Scientist: The target is an NAD(P)-dependent dehydrogenase of the short-subunit alcohol dehydrogenase family, from Actinomycetes: MADLTGKSIIVTGAGQGIGLALARNFARNGASVTIAEYNPETAASAEAELVAEGLSVTAVAGDVRSRDDIARTVERALEKFGRIDGLVNNAQISFNGIPLIDHTDDQLQQSVESGAFGSIRFMQAVFPHMKEQGGGSIVNVTSSTALQGFEGGLGYVASKGAIMAATRTAAREWGRHGIRVNAYAPSAMTPASKAFSEAQPEQFAALLSAIPFGRLGDPDADVAPAVSFLLSDDSAFVTGQMFAIDGGQYISPM

The starting binder is a 120-residue nanobody: QVQLVESGGGMVQPGGSLRLSCAASGFTISNSIMSWVRRAPGKGPEWVSDILGKDGKTWYADSVKGRFTISRDNAKNTLYLQMNSLKPEDTALYYCARTEVSGNELFDHWGQGTQVTVSS

Backbone model:
């Protein structure tokens, strides 16, 4: 278990799914967590759940496409917890099942602005605080589909490719400030993938057959601990890297 | 708990119209991207239309553009698909969906669907 005692961590897109599991894990490991979530009902529910468990958590309803909303989230984290030691850029708007020829400029814009620009803007917003503190850890969420392509997911794939580029650039520029910047590509069981498995069991079985471990990861048991390591002092010499936390679904040739 | 319940399907002649409904519970529909997806017999899912939560912007597959209209009633937390000028190739099981990202995968959260059959 990673030790996150005394760390203040912002997680975007953390009202449900993998993002919520991350926030839960970090808070259980001693962090104070600020959740940024587009859906205000989900934001409120996530905060209530984690506070009821006795965890140090606050949630902010906001849109990562808005610099003003990003600024408000950073201000809340500083007001409540006094510092910013970690950032996980998990938020992403995606349009599924749209052939490339039918993808509109506006759909692409929404995907790239929420994922890539939102991640970059959030990194820019936390940088002055991490620099003043002499360090920090940023974990971006990318996808192996950025390397392989994904039918029907152009905007998602483009956004995740840009996130990979931003991760490497920030790692090179900010290492001198003690700021680490990494990315991970998860594969996890969530309410959505569970619903998919029930609606399309043959397609889901085919998905699982391509994974060496033969299953999607549990967000709490399989994904969050690995991301927690990247936020902890135990990964102090790790920056600029992509980690596939996916049971072997994607195995990099290099 | 998130639930999506589709209704309004049925049998209709070519050129006819139907209006599908999707009652949503466990979340506020206007804060999500909502979609209509269809599955014809023996085929995989095919995207039909999206509506973006906050600003209500809409998109359509080329195969339905000009014939189908996605809309919602935020007070009733309900998504609609107005289908006009129906063709036999529109025959499918229609789902409303809320797209979520789960790691490397795009997964729709959907219900059981409602059958639309276009035949004479």
């Amino acid at each position: 278990m990673a030790d996150l005692t005394g760390k203040s961590i912002i997680v975007t897109g953390a009202g449900q799914g993998i993002g919520l599991a991350l926030a839960r894990n970090f808070a259980r490991n001693g962090a104070s967590v600020t959740i940024a979530e587009y859906n205000p009902e989900t934001a409120a529910s996530a905060e209530a759940e984690l506070v009821a468990e006795g965890l140090s958590v606050t949630a902010v309803a906001g849109d990562v496409r808005s610099r003003d909303d990003i600024a408000r989230t950073v201000e809340r984290a500083l007001e409540k917890f006094g510092r910013i030691d970690g950032l996980v850029n998990n938020a992403q708007i995606s349009f599924n099942g749209i052939p490339l020829i039918d993808h509109t400029d506006d759909q692409l814009q929404q995907s790239v602005e929420s994922g890539a620009f939102g991640s970059i803007r959030f990194m820019q917003a936390v940088f002055p605080h991490m620099k003043e503190q002499g360090g920090g850890s940023i974990v971006n969420v990318t996808s192996s589909t950025a390397l392989q392509g994904f039918e029907g997911g152009l905007g998602y794939v483009a956004s995740k490719g840009a996130i990979m580029a931003a991760t490497r650039t920030a790692a090179r520029e900010w290492g001198r400030h003690g700021i680490r910047v990494n990315a991970y590509a998860p594969s996890a069981m969530t309410p959505a993938s569970k619903a998919f498995s029930e609606a399309q069991p043959e397609q889901f079985a085919a998905l699982l057959s391509a994974i060496p471990f033969g299953r999607l990861g549990d967000p709490d048991a399989d994904v969050a601990p690995a991301v927690s390591f990247l936020l902890s002092d135990d990964s102090a010499f790790v920056t600029g890297q992509m980690f596939a936390i996916d049971g072997g679904q994607y195995i990099s040739p290099m | 708990q998130v639930q999506l319940v589709e209704s309004g399907g049925g049998m209709v002649q070519p050129g006819g119209s139907l209006r599908l409904s999707c009652a949503a519970s466990g979340f506020t529909i206007s804060n999500s991207i909502m979609s209509w997806v269809r599955r014809a017999p023996g085929k995989g899912p095919e995207w039909v239309s999206d509506i973006l939560g906050k600003d209500g912007k809409t998109w359509y597959a080329d195969s339905v553009k000009g014939r189908f209209t996605i809309s919602r009633d935020n007070a009733k937390n309900t998504l609609y698909l107005q289908m006009n000028s129906l063709k036999p190739e529109d025959t499918a099981l229609y789902y409303c969906a809320r797209t979520e990202v789960s790691g490397n995968e795009l997964f729709d959260h959907w219900g059981q669907g409602t059958q639309v059959t276009v035949s004479s």

Where does it sit on the target?

Colleague: Its CDR1 meets the target's Asn39 and Glu41, while CDR2 lies against target Tyr38, Phe95 and the helix bearing Asp106 and Gln107. CDR3 reaches in toward target Gln16, Tyr156 and Ala192, and some framework residues touch as well. Numbering runs sequentially along each chain, without an antibody scheme. All structures and outcomes here are computed predictions, not measurements.

Scientist: What does L106G do in CDR3?

Colleague: It is expected to enhance affinity, so this mutant becomes the running best. Binder Leu106 rests against target Asn96, Phe150 and Tyr156, whereas glycine only grazes Asn96 and Ala192. The nanobody shifts: its Thr99 gains a hydrogen bond to target Asn96 and its Glu100 settles against target Gln16, though its Ile33 leaves target Phe95. The benefit may come from that rearrangement more than from glycine itself.

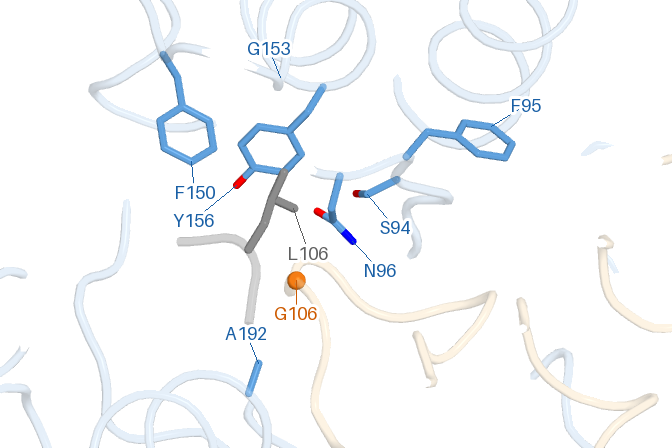
L106G, with the old side chain in gray, the new residue in orange and target residues, including Asn96, Phe150, Tyr156 and Ala192, in blue. Throughout, dashed lines are the polar contacts of just the one model drawn; the text counts only contacts that most of the models share.

Scientist: And D55G, in CDR2?

Colleague: That change is expected to reduce affinity sharply. Binder Asp55 forms a salt bridge with target Arg65, and with glycine the nanobody has no reliable predicted placement. Losing the charge pair and loosening the loop could both contribute.

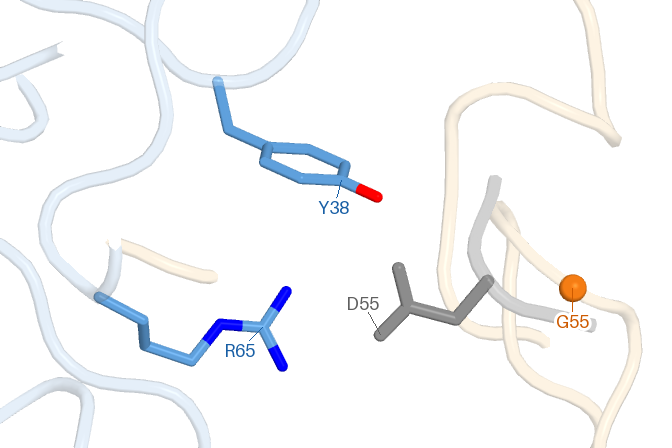
D55G beside target Tyr38 and Arg65.

Scientist: Back in CDR3, how does G106Y fare?

Colleague: It is expected to reduce affinity greatly, so glycine stays. The light touch of binder Gly106 on target Asn96 and Ala192 gives way to a complex too uncertain to read. Tyrosine may not suit the loop as it is arranged here, but there are no dependable contacts to show why.

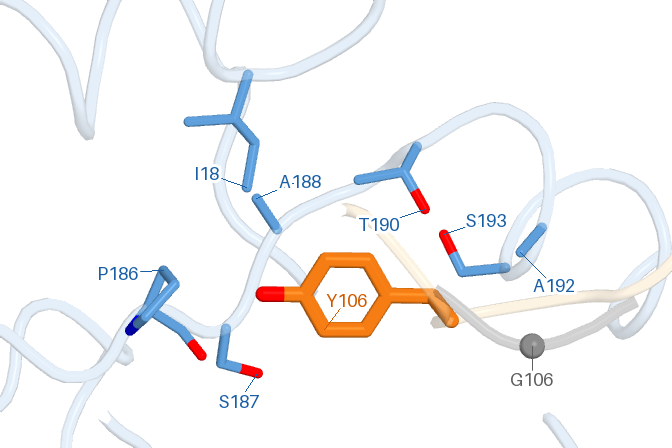
G106Y laid onto the earlier design's pose, near target Ile18, Pro186, Thr190 and Ala192.

Scientist: What about N104I in the same loop?

Colleague: This mutant is expected to have much lower affinity than the running best. Binder Asn104 hydrogen-bonds to target Lys160 and to both the backbone and side chain of target Asn90. With isoleucine, no clear binding mode emerges. A hydrocarbon side chain cannot make those bonds and probably leaves polar partners unsatisfied.

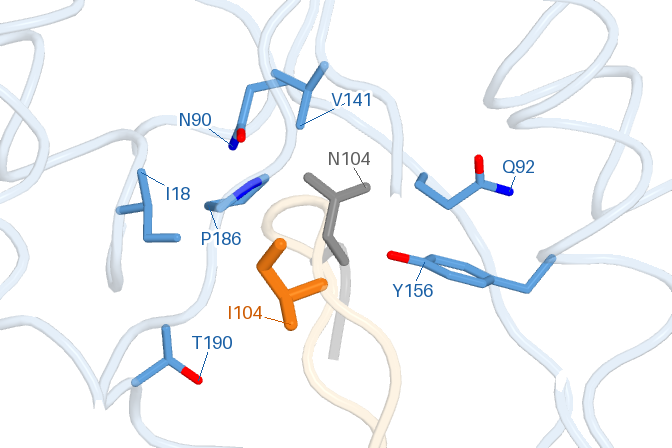
N104I among target Asn90, Gln92, Val141 and Tyr156.

Scientist: How does D50G in CDR2 compare?

Colleague: A large reduction in affinity is expected. Binder Asp50 makes a hydrogen bond to target Gln107, and the glycine mutant cannot be placed with confidence. One bond may not account for so much; glycine might also weaken the support at the base of CDR2.

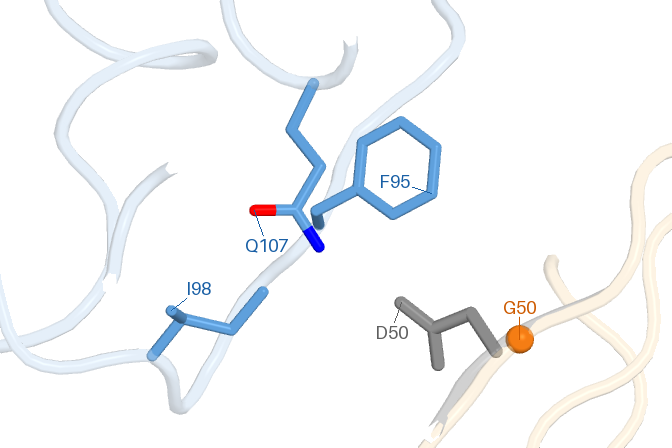
D50G with target Phe95, Ile98 and Gln107.

Scientist: What happens with T28A in CDR1?

Colleague: It is expected to reduce affinity, and threonine is retained. Binder Thr28 hydrogen-bonds to target Glu41, which alanine hardly reaches. The likely cost is the missing hydroxyl, a good donor for a carboxylate.

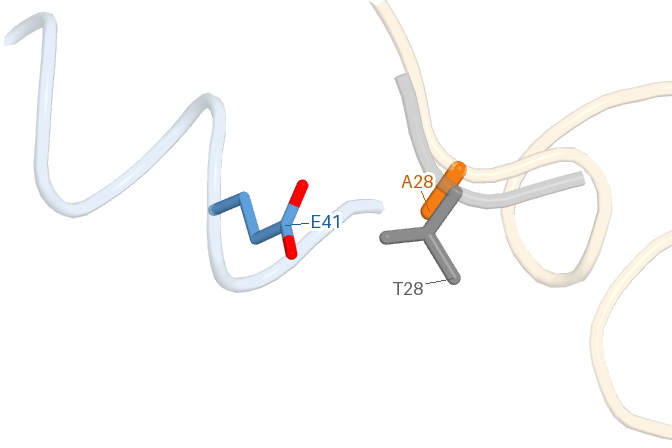
T28A next to target Glu41.

Scientist: And E100S, in CDR3?

Colleague: This change is also expected to reduce affinity. Binder Glu100 lies against target Gln16, although close to the negative charge of target Glu37. Serine removes that repulsion and hydrogen-bonds to Gln16. Some contacts form elsewhere, such as binder Pro45 against target Gln200, but binder Asp55 loses its salt bridge to target Arg65, and binder Asn31 leaves target Asn39. The losses seem to outweigh the gains, and the running best still carries only L106G.

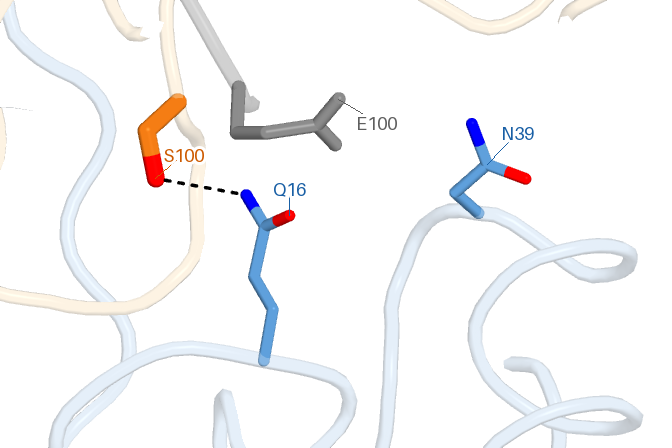
E100S near target Gln16 and Asn39.

Scientist: What does K54R do in CDR2?

Colleague: It is expected to enhance affinity greatly, and it joins L106G in the running best. Binder Lys54 lies against target Tyr38 and Pro40, with its backbone hydrogen-bonded to Tyr38. Arginine keeps the Tyr38 contacts and adds a bond to that residue's backbone, plausibly because its guanidinium offers more reach and more donors.

Elsewhere, binder Asn104 pairs backbones with target Gln92, and binder Ser102 settles against target Ala91. The bonds from binder Asp50 to target Gln107 and from binder Asn104 to the target's Asn90 side chain disappear, so neither looks essential in itself.

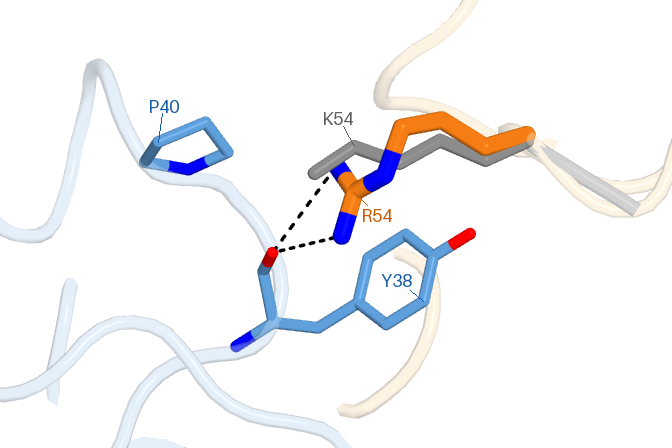
K54R beside target Tyr38 and Pro40.

Scientist: And R54N at that same position?

Colleague: Asparagine is expected to reduce affinity substantially, so arginine stays. Where binder Arg54 packs and hydrogen-bonds with target Tyr38, asparagine only brushes it. Binder Ser102 also loses its contacts with target Ala91 and Gln92. Together, the three residues suggest that this position favors a long, positive side chain, and that a short polar one falls out of reach.

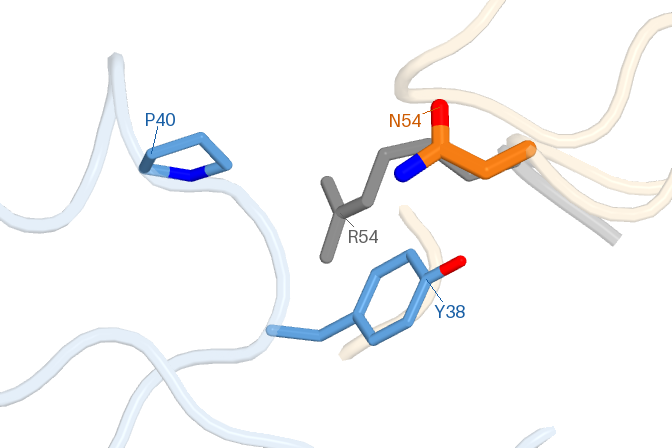
R54N beside target Tyr38 and Pro40.

Scientist: How about S102I in CDR3?

Colleague: Affinity is expected to be greatly reduced. Binder Ser102 sits against target Ala91 and shares a backbone hydrogen bond with target Gln92, while the isoleucine mutant has no trustworthy pose. A larger, branched side chain may keep the two backbones apart.

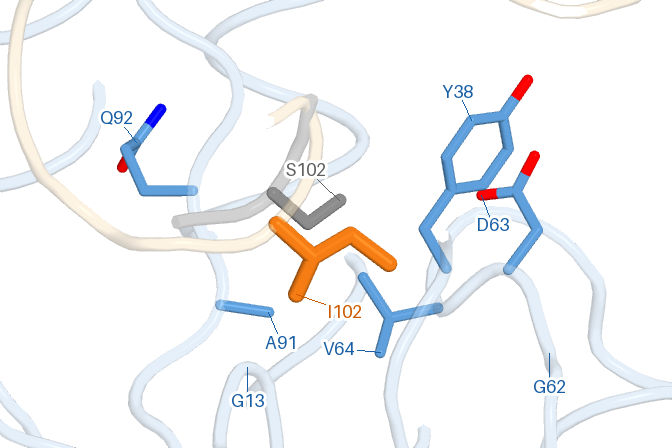
S102I among target Gly13, Tyr38, Ala91 and Gln92.

Scientist: What about a mutant combining W59Y in CDR2 with E105S, G106W and F107Y in CDR3?

Colleague: Together they are expected to enhance affinity, and all four enter the running best. Binder Tyr59 keeps the tryptophan's packing against target Phe95, Asp106 and Gln107 and its hydrogen bond to Asp106, but gives up Gln110. Binder Glu105 contacts target Thr190 and Ala192, whereas Ser105 bonds through its backbone to target Ser94.

Binder Trp106 replaces glycine's faint contacts with broad packing across target Ser94, Phe95, Asn96, Phe150 and Tyr156. Binder Tyr107 lies against target Asn96, as phenylalanine does, and adds a hydrogen bond to its backbone. Binder Ser102 loses its contact with target Ala91.

Scientist: How does tryptophan at binder position 106 square with the leucine and tyrosine results?

Colleague: Size alone cannot explain them. The neighboring changes, or K54R, may let the loop present a large ring to the target's aromatic patch. No mutant isolates any of the four changes, so the credit belongs to the set.

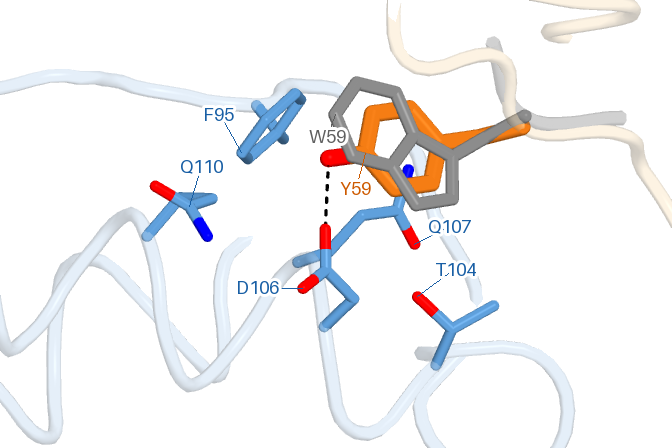
W59Y with target Phe95, Asp106, Gln107 and Gln110.

Scientist: What does Y59G then do in CDR2?

Colleague: It is expected to reduce affinity sharply. Binder Tyr59 covers target Phe95, Asp106 and Gln107, but glycine holds no lasting contact. The nanobody moves, and although its Ile33 picks up target Ile93 and Phe95, its Arg54 loses both hydrogen bonds to target Tyr38. An aromatic ring here, whether tyrosine or tryptophan, seems to keep CDR2 in register.

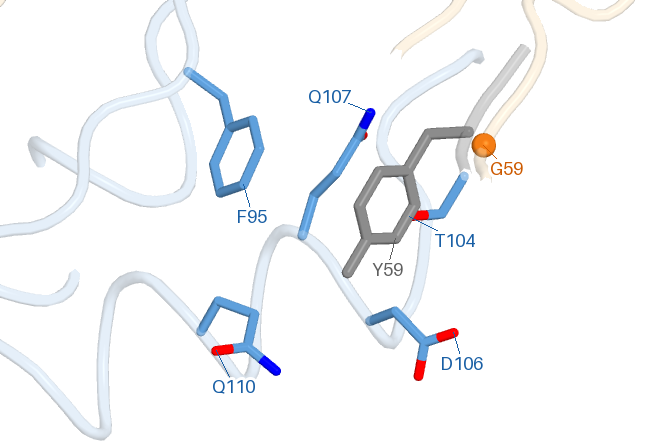
Y59G with target Phe95, Asp106, Gln107 and Gln110.

Scientist: And D108G, in CDR3?

Colleague: The expectation is a large reduction in affinity. Binder Asp108 rests on target Pro191 and Ala192, and glycine leaves the nanobody's position unresolved. The aspartate has no salt bridge to the target, so lost packing or a floppier CDR3 is the likelier cause.

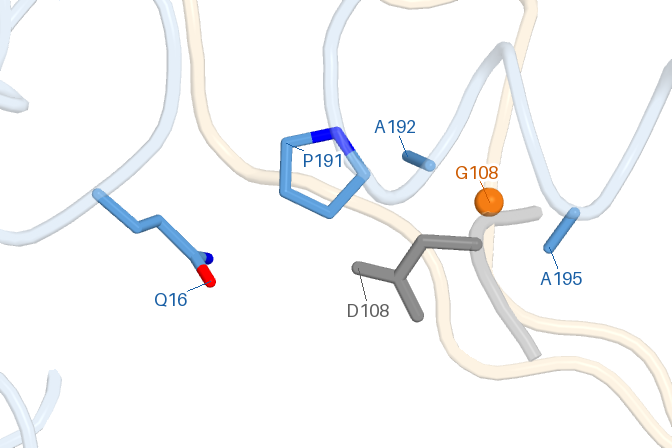
D108G near target Gln16, Pro191, Ala192 and Ala195.

Scientist: What about its neighbor, with Y107W?

Colleague: That is expected to leave affinity about the same, and the running best keeps tyrosine. Both rings lie against target Asn96, but tryptophan lacks the hydrogen bond to its backbone. Either that bond adds little or the larger ring makes up for it.

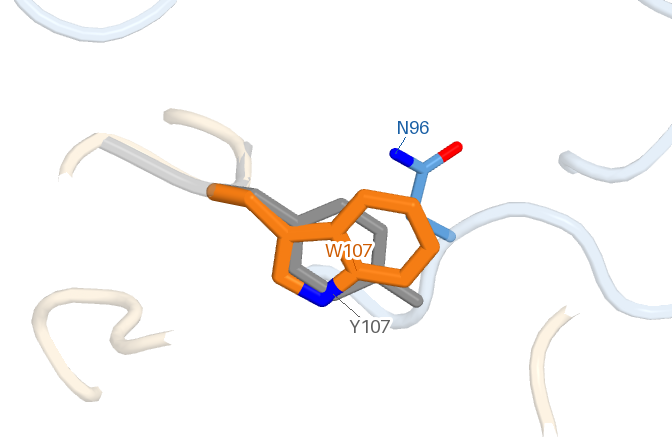
Y107W next to target Asn96.

Scientist: Which design is best overall?

Colleague: The one that differs from the start by K54R, W59Y, E105S, L106W and F107Y. Its interface is confidently predicted, and the changes together are expected to enhance affinity greatly over the starting nanobody. Its sequence is: QVQLVESGGGMVQPGGSLRLSCAASGFTISNSIMSWVRRAPGKGPEWVSDILGRDGKTYYADSVKGRFTISRDNAKNTLYLQMNSLKPEDTALYYCARTEVSGNSWYDHWGQGTQVTVSS

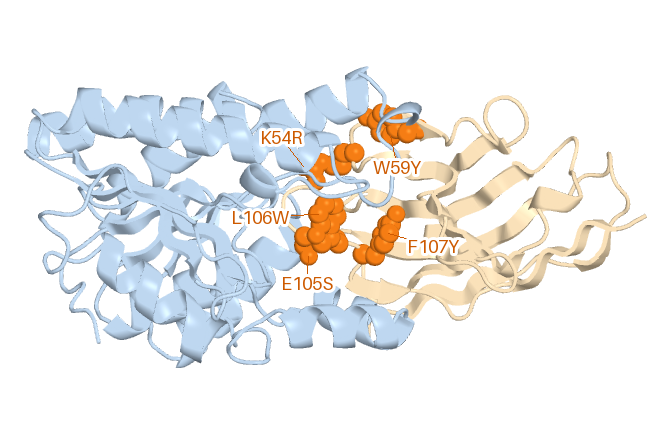
The whole final complex, with the target in pale blue, the binder in pale orange and the side chains that differ from the start as orange spheres.

Scientist: So what does this target want from a binder?

Colleague: In CDR2, the predictions favor arginine at 54 against target Tyr38, aspartate at 55 opposite target Arg65, and an aromatic hydrogen-bond donor at 59 by target Phe95 and Asp106. In CDR1, they favor a hydroxyl at 28 for target Glu41.

In CDR3, they favor glutamate at 100 against target Gln16, a small residue at 102 alongside target Gln92, and polar asparagine at 104 near target Lys160. Tryptophan at 106 suits the patch around target Phe150 and Tyr156, with support only in the company of the other changes, while tyrosine and tryptophan serve about equally at 107.

They disfavor glycine at binder positions 50, 55, 59 and 108, shorter side chains at 28, 54 and 100, and a branched hydrophobic residue at 102 or 104. They also caution against adding a ring at 106 without regard to the loop around it.